Researcher: The target is Bacillus subtilis YqzH: MEKFVEKMLGQALRQYGRNVAIDPLSPYEKQSLKAALQERRNEEPDEDLHAHIEDIIYDYVTNQGLFS

The starting antibody Fv, numbered sequentially along each chain, is: VH: QVQLVESGGGVVRPGRSLRLSCAASGFTFSKYSMNWVRQAPGKGLEWVAYIRRGRNQKYYRDSVKGRFTISRDDSKNTLYLQMNSLRTEDTAVYYCARADLVSVDGRYSMSVLAVWGLGTTVTVSS VL: DIVMTQSPLSLSVTPGEPASISCRSSQSLLLSEDDSSLDWYLQKPGHSPQLLIYLGSNRASGVPDRFSGSGSGTEYTLKISRVEAEDVGVYYCMQSLFYPLTFGQGTKLEIK

Here is the predicted structure of the unmutated complex.
């Protein structure tokens, strides 16, 4: 996962109270978010990266029990 | 012919409200995310707000958050900015801008502000 | 917020001579080997802004090839190979990596 994408994920997570500077994404979380991003890009190729990141982070936060 | 035309500007006292409109023509409005950008007299450009196409997702600059509301009516091809509790520092020309997608190496799409309106002037003074 | 800093803020150029405008960001805007989340706009006197360069180095439709963008990471440059009278106005860089979107302060280009 590119460094700029990780930064964008981190910024999106701050809206929901997670600061990745003190609570970094685990390797498992990074892999899961990378897979979710690729799935969204395949489903909606004509959509902005910010929009995709916002969607996957909303889903991740609302379904956090599935990944923990 | 692609065009954006803003309206609803005027001269008002601090604490009052204004509603700006941006009429779109020559393209399918509902397919584009939209922005407001303002420019105070003799000053530079300042991004104000964003609204996503197809969903009611919005971002605001901190100085207008809670006072301004961006909205859209796709059936009328119109973007709106409701400006409440206006302050003298909100004095500016307000532009609407259409976000167009551009590809980054075929991997990602990013947005650029490719189409700008003519601007409408808001003056907030006592 | 990503701070964008332009230099110079004002520039006076003899027609036919080159011009160069710098833009520095407080964080890297790099997206790939060739692309950065950095755009350039021109606002001619009395007009709305218009897109000149997107993703660091790509010319927008209808922009003359005397305009070029370069740079990566935190430092970017707009060059005009031979300035013409129609190039007068204020040039802005903008980053689109993070919200809020942020512009540089602007560089006013004049003909002397």
């Amino acid at each position: 996962m590119e460094k700029f994408v990780e930064k964008m994920l981190g910024q999106a997570l701050r809206q929901y109270g997670r600061n990745v500077a003190i609570d970094p994404l685990s390797p498992y979380e990074k892999q899961s978010l990378k897979a979710a991003l690729q799935e969204r890009r395949n489903e909606e190729p004509d959509e902005d990266l910010h929009a995709h990141i916002e969607d996957i982070i909303y889903d991740y936060v609302t379904n956090q029990g599935l990944f923990s | 012919q692609v065009q954006l035309v803003e309206s609803g500007g005027g001269v008002v006292r601090p604490g009052r409200s204004l509603r700006l409109s941006c009429a779109a023509s020559g393209f399918t409005f509902s397919k584009y995310s939209m922005n407001w950008v303002r420019q105070a007299p003799g000053k530079g450009l300042e991004w104000v707000a964003y609204i996503r196409r197809g969903r009611n997702q919005k971002y605001y600059r901190d100085s207008v958050k809670g006072r301004f509301t961006i909205s859209r009516d796709d059936s009328k091809n119109t973007l709106y900015l409701q400006m409440n509790s206006l302050r003298t520092e909100d004095t500016a020309v307000y532009y609407c801008a259409r976000a167009d997608l551009v590809s980054v190496d075929g991997r990602y799409s990013m947005s650029v502000l490719a189409v700008w309106g003519l601007g409408t002037t808001v003056t907030v003074s006592s | 917020d990503i701070v964008m800093t332009q230099s110079p803020l004002s520039l006076s150029v003899t027609p036919g001579e080159p011009a160069s405008i710098s833009c520095r960001s407080s964080q890297s805007l790099l997206l790939s080997e060739d692309d950065s989340s950095l755009d350039w706009y021109l606002q001619k006197p009395g007009h709305s802004p218009q897109l000149l360069i997107y993703l660091g180095s790509n010319r927008a439709s209808g922009v003359p090839d005397r305009f070029s963008g370069s740079g990566s990471g935190t430092e970017y440059t707009l060059k005009i190979s031979r300035v013409e009278a129609e190039d007068v106005g204020v040039y802005y860089c903008m980053q689109s990596l993070f919200y809020p979107l942020t512009f540089g302060q602007g560089t006013k280009l004049e003909i002397k």

Modeller: All structures and binding changes here are predictions, not measurements.

Researcher: Heavy Arg55 forms a salt bridge with target Asp55 near target Arg40, and light Leu31 touches target Phe4. What do heavy Arg55Lys and light Leu31Trp do?

Modeller: They are predicted to diminish binding sharply. The complex cannot be placed reliably, so contacts offer no explanation.

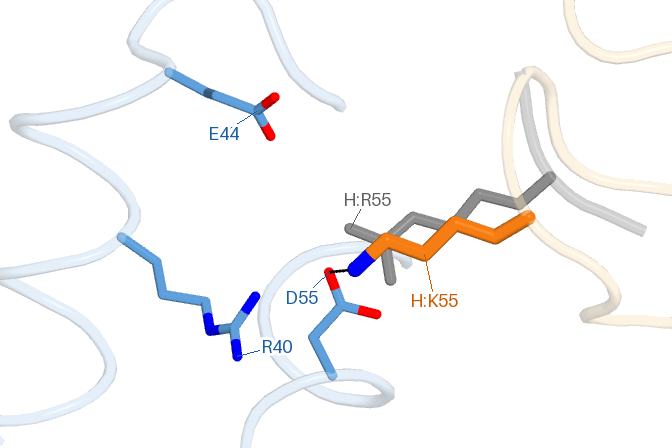
Heavy Arg55Lys near target Arg40, Glu44 and Asp55, with the old side chain gray, the new orange and the target blue. The close-ups each come from a single predicted structure, whose polar contacts are dashed; the text follows the consensus of the predictions, so the two can differ.

Researcher: Heavy Arg107 pairs with target Glu2 and bonds through its backbone to target Arg41. Heavy Ser109 shares a backbone hydrogen bond with target Leu49, which heavy Met110 touches. What about heavy Arg107Gly, Ser109Thr and Met110Phe?

Modeller: This mutant ranks better and becomes the baseline. The salt bridge goes, but both backbone bonds survive. The threonine touches target Asp48, while the phenylalanine spans target Phe4, Leu49 and His50. Broader packing may help, though no substitution is isolated.

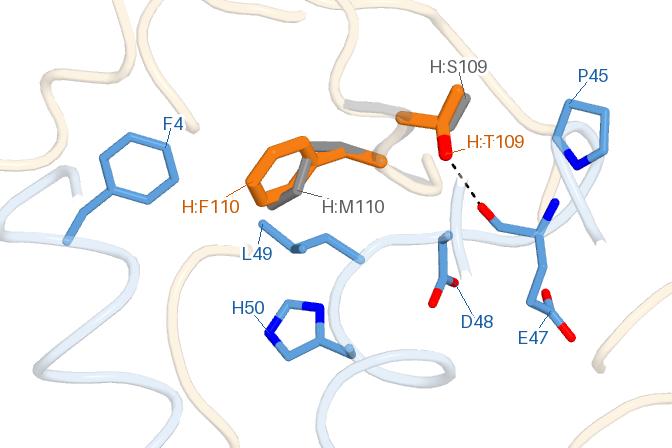
Heavy Ser109Thr and Met110Phe beside target Phe4, Asp48, Leu49 and His50.

Researcher: Heavy Thr109 meets target Asp48 and Leu49; light Leu97, target Phe4, Met8 and His50; light Phe98, target Lys7, Met8 and Gln11. How do heavy Thr109Leu, light Leu97Val and light Phe98Tyr fare?

Modeller: The ranking hardly moves, so the baseline stays. The leucine shifts to target Asp46 and Glu47, keeping its backbone bond. The valine retains only target Met8, and the tyrosine loses target Gln11. Gains elsewhere may compensate.

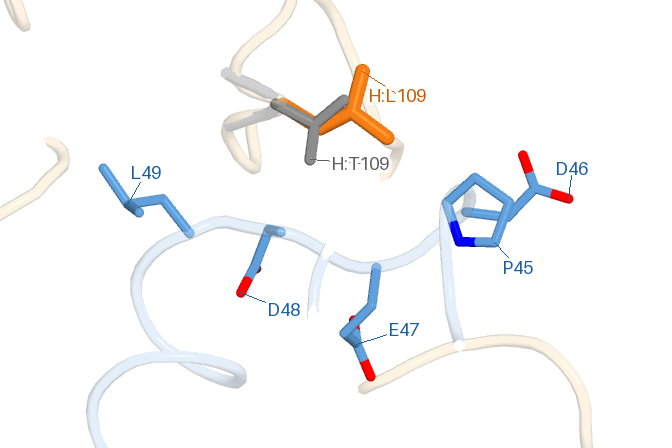
Heavy Thr109Leu beside target Pro45 through Leu49.

Researcher: Heavy Gln57 touches target Glu54, and heavy Phe110 covers target Phe4, Leu49 and His50. And heavy Gln57Tyr with Phe110Tyr?

Modeller: That ranks worse. Heavy Tyr57 adds a hydrogen bond to target Asp55, but heavy Tyr110 keeps only target Leu49. Its hydroxyl may suit that largely nonpolar patch poorly.

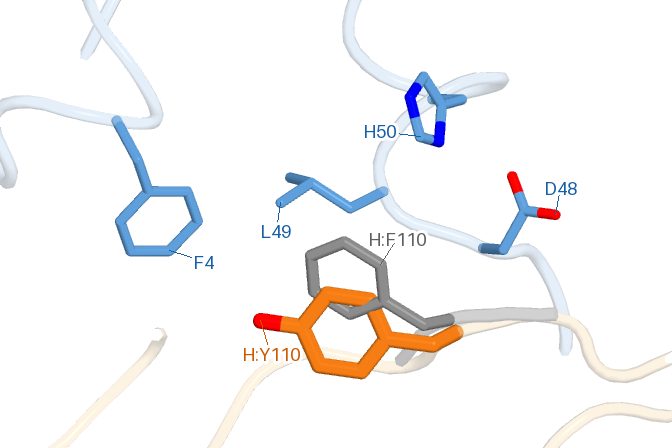
Heavy Phe110Tyr near target Phe4, Leu49 and His50.

Researcher: What of heavy Arg55Asn and Gly107Gln, where the arginine pairs with target Asp55 and the glycine backbone bonds to target Arg41?

Modeller: The pair is predicted to diminish binding. The backbone bond persists, but the asparagine only grazes target Asp55, making the lost salt bridge a plausible cause.

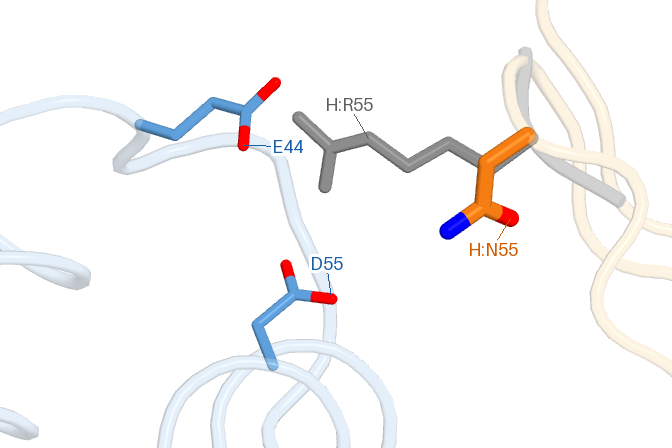
Heavy Arg55Asn near target Glu44 and Asp55.

Researcher: Heavy Thr109 contacts target Asp48 and Leu49, and light Phe98 contacts target Lys7, Met8 and Gln11. What follows from heavy Thr109Tyr and light Phe98Asn?

Modeller: Predicted binding is much the same. The tyrosine moves to target Pro45 and Asp46, and the asparagine loses target Lys7. The backbone bond to target Leu49 remains, perhaps explaining why heavy position 109 accepts varied side chains.

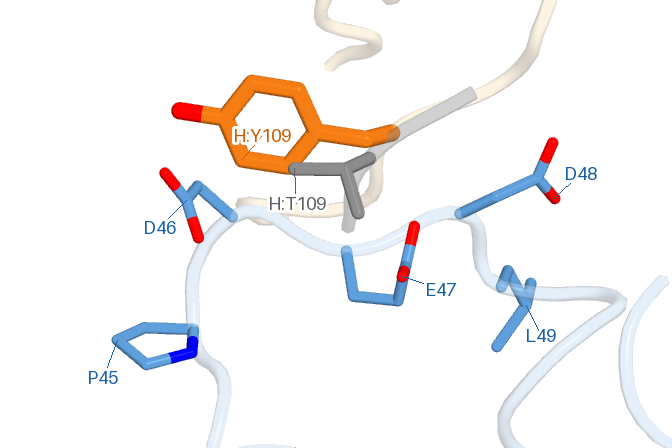
Heavy Thr109Tyr beside target Pro45 through Leu49.

Researcher: Heavy Leu101 lies against target Asp46, Glu47 and Asp48, and heavy Ser111 hydrogen-bonds to the last. How about heavy Leu101Tyr and Ser111Tyr?

Modeller: The mutant ranks about level. Both rings meet only target Asp48, heavy Tyr111 faintly. New contacts, including heavy Tyr59 against target Gln15, may offset the losses.

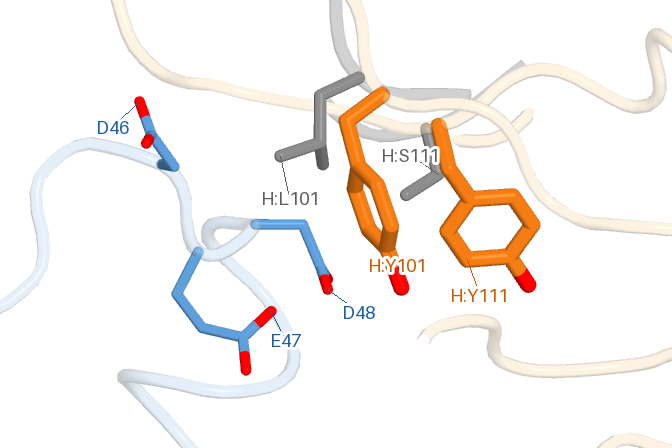
Heavy Leu101Tyr and Ser111Tyr near target Asp46, Glu47 and Asp48.

Researcher: Heavy Arg52 forms salt bridges with target Glu47 and Asp55 and touches target Ala51. What if heavy Arg52Asn accompanies Leu101Tyr, at that same acidic loop?

Modeller: It ranks far worse. The asparagine has no lasting contact, while the tyrosine bonds to target Glu47 and touches target Asp48. Since heavy Leu101Tyr is tolerated in the previous mutant, the missing salt bridges are the likelier cause.

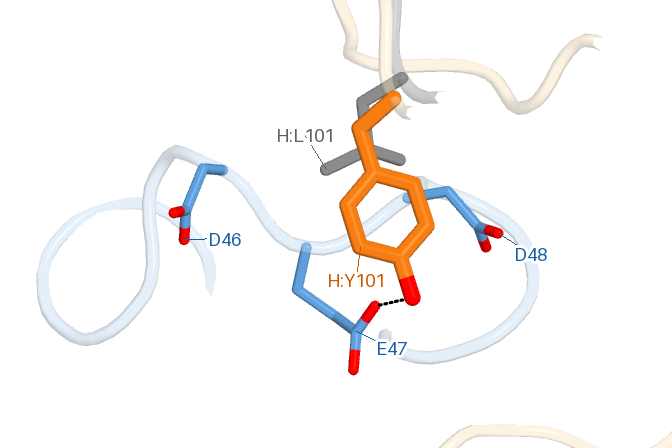
Heavy Leu101Tyr near target Asp46, Glu47 and Asp48.

Researcher: Heavy Arg53 pairs with target Glu47 and bonds to the backbone of target Asp46; heavy Val112 has no stable contact. What do heavy Arg53Lys and Val112Thr give?

Modeller: They are predicted to boost binding, and both join the baseline. The lysine keeps both interactions, the threonine stays unengaged, and heavy Tyr59 gains packing against target Glu54. Such small differences do not clearly explain the gain.

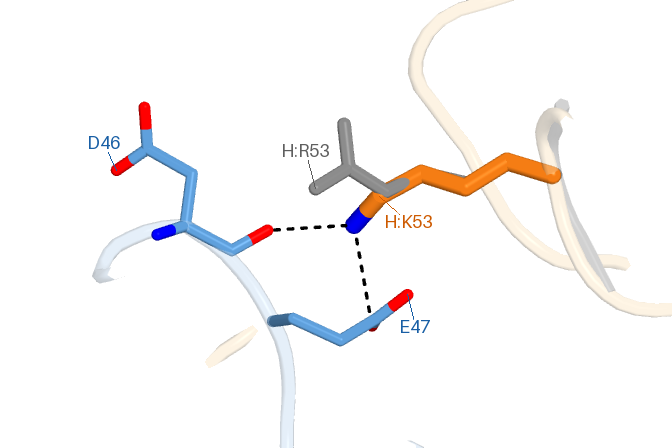
Heavy Arg53Lys beside target Asp46 and Glu47.

Researcher: Heavy Leu101 rests on target Asp46 through Asp48. Light Tyr99 touches target His50 and bonds through its backbone to target Gln11. And heavy Leu101Phe with light Tyr99Arg?

Modeller: There is little change in rank. Those contacts persist, and the arginine adds a salt bridge to target Glu54, possibly offset by heavy Gln57 leaving that residue.

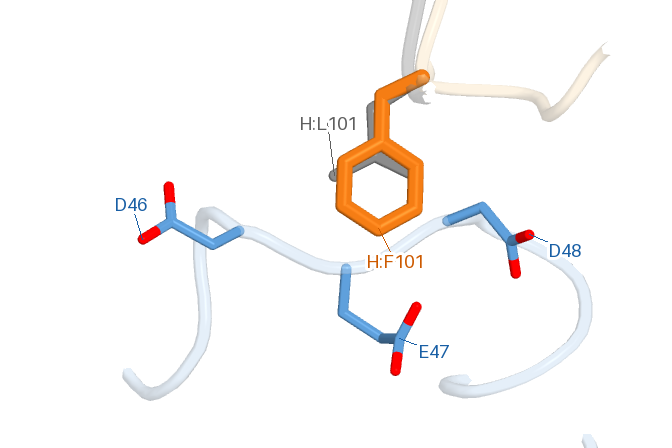
Heavy Leu101Phe near target Asp46, Glu47 and Asp48.

Researcher: Heavy Gln57 touches target Glu54; light Leu31, target Phe4; light Leu97, target Phe4, Met8 and His50. What about heavy Gln57His with light Leu31Met and Leu97Ile?

Modeller: Together they rank worse. The methionine keeps target Phe4, but the histidine only skims target Glu54 and Asp55, and the isoleucine loses target Met8. Looser packing may be responsible.

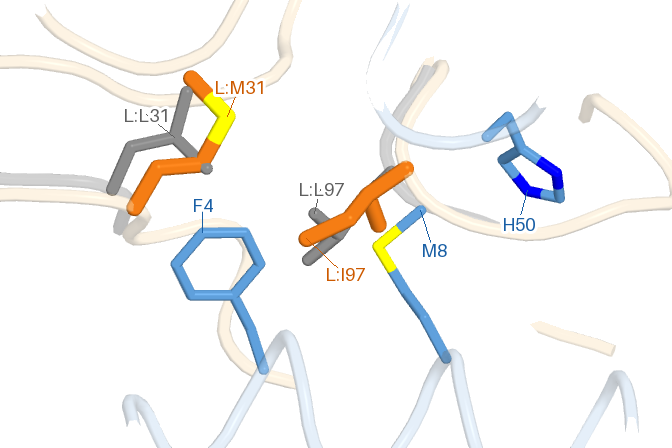
Light Leu97Ile and Leu31Met near target Phe4, Met8 and His50.

Researcher: In this baseline heavy Phe110 touches just target Leu49, and light Ser36 has no regular partner. How do heavy Phe110Leu and light Ser36Ala do?

Modeller: They are predicted to diminish binding. The leucine merely brushes target Asp48, Leu49 and His50, suggesting that a shorter, branched side chain fits less well.

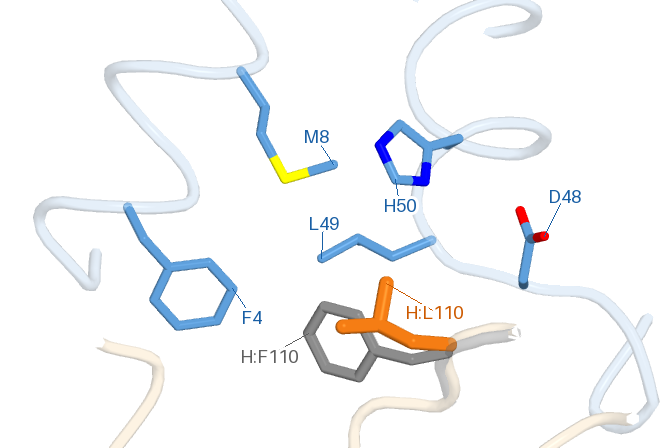
Heavy Phe110Leu near target Phe4, Met8, Leu49 and His50.

Researcher: Heavy Arg52 engages target Glu47, Ala51 and Asp55; heavy Gly107, target Arg41; heavy Thr109, target Asp48 and Leu49. What of heavy Arg52Tyr, Gly107Glu and Thr109Tyr?

Modeller: The result is roughly a tie. Heavy Tyr52 hydrogen-bonds to target Glu47 and touches target Ala51. The glutamate pairs with target Arg41, though near the like-charged target Glu2, and heavy Tyr109 bonds to target Asp46. These may make up for the lost salt bridges.

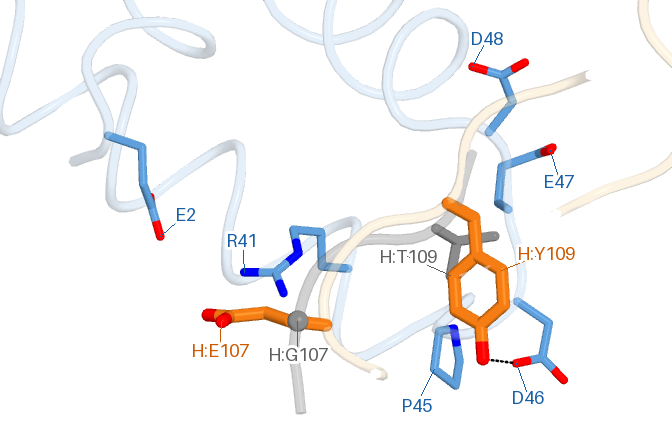
Heavy Thr109Tyr and Gly107Glu near target Glu2, Arg41, Pro45 and Asp46.

Researcher: With those same heavy Arg52 contacts, and light Tyr99 meeting target Gln11 and His50, what do heavy Arg52Trp and light Tyr99Thr do?

Modeller: They are predicted to diminish binding greatly. The tryptophan lies against target Asp48, His50 and Ala51, the threonine loses the bond to target Gln11, and heavy Lys53 loses its salt bridge. Packing alone seems unable to replace polar bonds to the target's acids.

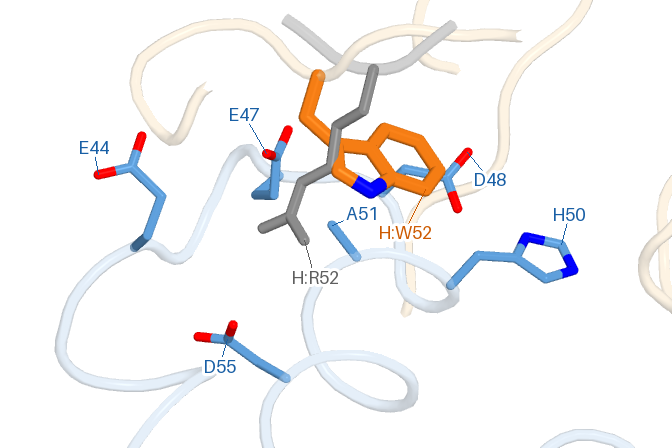
Heavy Arg52Trp among target Glu47, Asp48, His50, Ala51 and Asp55.

Researcher: Neither heavy Gly54 nor heavy Ser103 consistently touches the target. What about heavy Gly54Lys and Ser103Asp?

Modeller: This mutant ranks slightly better and becomes the baseline. Neither new residue holds a contact, but heavy Phe110 gains packing against target Met8 and His50. The effect may be indirect, through loop shape or longer-range charge.

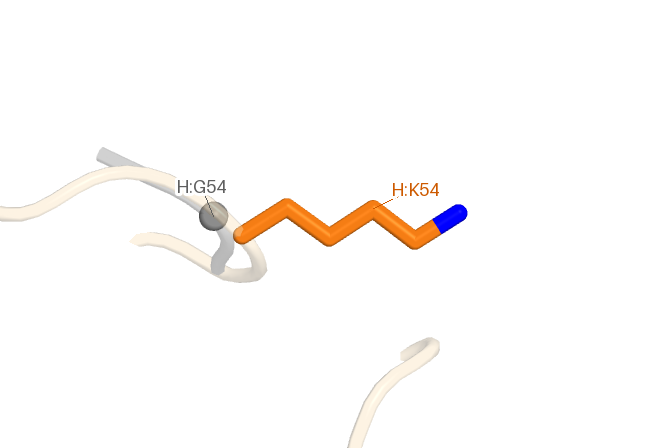
Heavy Gly54Lys, with no target residue close enough to draw.

Researcher: Heavy Phe110 now covers target Phe4, Met8, Leu49 and His50, and light Phe98 meets target Lys7, Met8 and Gln11. And heavy Phe110Leu with light Phe98Tyr?

Modeller: The pair ranks worse. The tyrosine keeps those partners, whereas the leucine retains only target Leu49. Both mutants carrying this leucine fall back, which points to it as the cause.

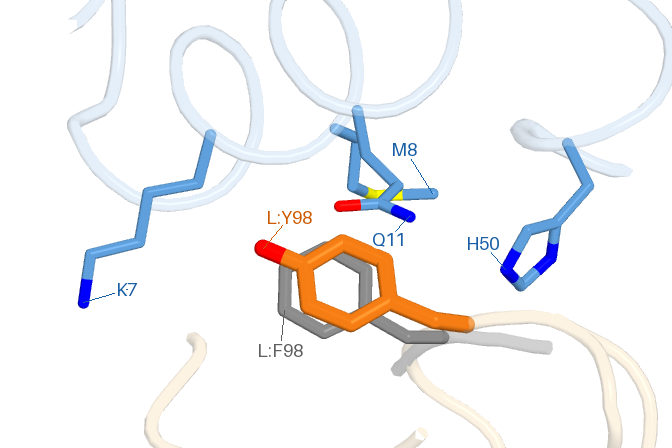
Light Phe98Tyr near target Lys7, Met8, Gln11 and His50.

Researcher: Light Asp34 has no stable contact, and light Tyr99 touches target His50. How do light Asp34Val and Tyr99Arg fare?

Modeller: Predicted binding is essentially unchanged. The valine stays unengaged, and the arginine swaps that packing for a backbone bond to target Gln11, apparently an even trade.

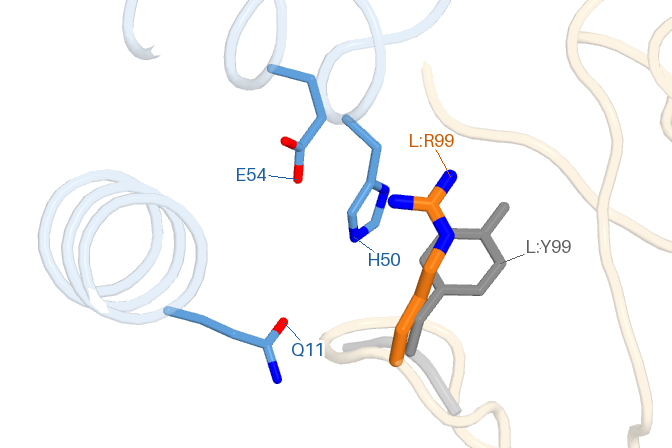
Light Tyr99Arg near target Gln11, His50 and Glu54.

Researcher: Heavy Arg52 now pairs with target Glu44, Glu47 and Asp55 and touches target Ala51. Heavy Gly107 bonds to target Arg41, and heavy Ser111 to target Asp48. What about heavy Arg52Val, Gly107Gln and Ser111Tyr?

Modeller: That ranks far worse. The valine keeps only target Ala51, the glutamine preserves the backbone bond, and the tyrosine replaces a hydrogen bond with packing. The lost salt bridges probably matter most, though the other substitutions may contribute.

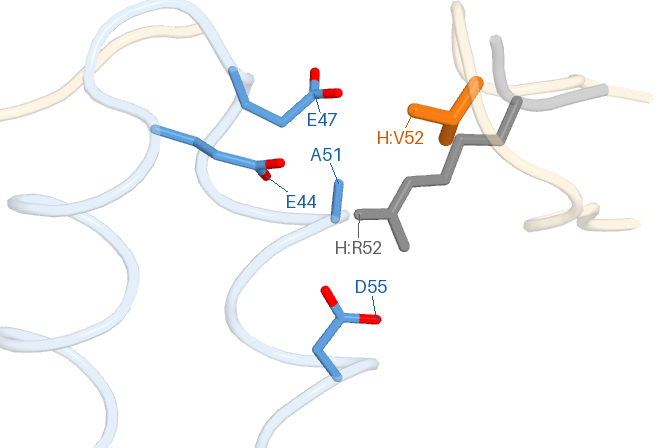
Heavy Arg52Val near target Glu44, Glu47, Ala51 and Asp55.

Researcher: Heavy Phe110 spans target Phe4, Met8, Leu49 and His50, while light Leu30 grazes target Phe4. What do heavy Phe110Met and light Leu30Trp give?

Modeller: They rank about even with the baseline, which stays. The tryptophan remains marginal, and the methionine keeps only target Leu49. Leucine and tyrosine do likewise in mutants that rank worse, so contacts alone do not explain the difference.

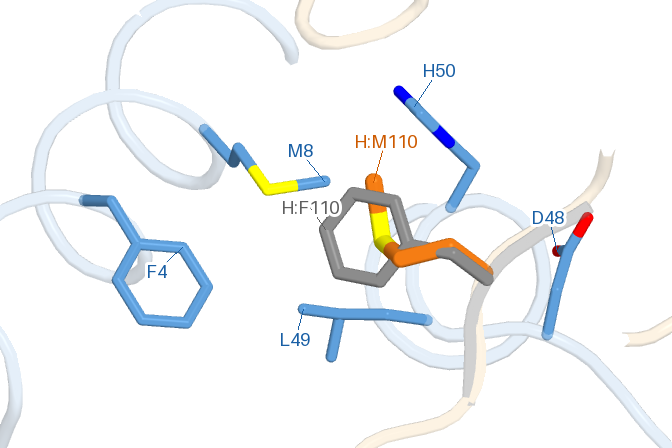
Heavy Phe110Met near target Phe4, Met8, Leu49 and His50.

Researcher: Which design is best overall?

Modeller: The one carrying heavy Arg53Lys, Gly54Lys, Ser103Asp, Arg107Gly, Ser109Thr, Met110Phe and Val112Thr, with the light chain unchanged. It ranks far better than the start, with a confidently predicted interface: VH: QVQLVESGGGVVRPGRSLRLSCAASGFTFSKYSMNWVRQAPGKGLEWVAYIRKKRNQKYYRDSVKGRFTISRDDSKNTLYLQMNSLRTEDTAVYYCARADLVDVDGGYTFSTLAVWGLGTTVTVSS VL: DIVMTQSPLSLSVTPGEPASISCRSSQSLLLSEDDSSLDWYLQKPGHSPQLLIYLGSNRASGVPDRFSGSGSGTEYTLKISRVEAEDVGVYYCMQSLFYPLTFGQGTKLEIK

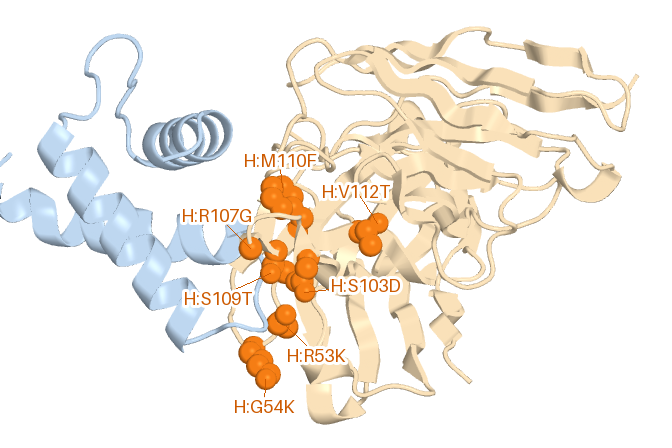
The final complex, with the target pale blue, the binder pale orange and changed side chains as orange spheres.

Researcher: What does this target want from a binder?

Modeller: The predictions favor positive side chains facing target Glu44, Glu47 and Asp55: arginine at heavy 52 and 55, and lysine or arginine at heavy 53. They also favor nonpolar packing around target Phe4, Met8 and Leu49, supplied by heavy Phe110, light Leu31, light Leu97 and the never-varied heavy Tyr108. Methionine is tolerated at heavy 110. Heavy 107 and 109 contribute backbone bonds, while heavy 101, heavy 109 and light 98 accept several side chains.

The predictions disfavor asparagine, valine or tryptophan at heavy 52, where tyrosine holds level in a mutant with other new polar contacts. They also disfavor leucine or tyrosine at heavy 110, and replacing heavy Arg55, heavy Gln57 or light Leu31. Because every mutant combines substitutions, each of these preferences remains an inference.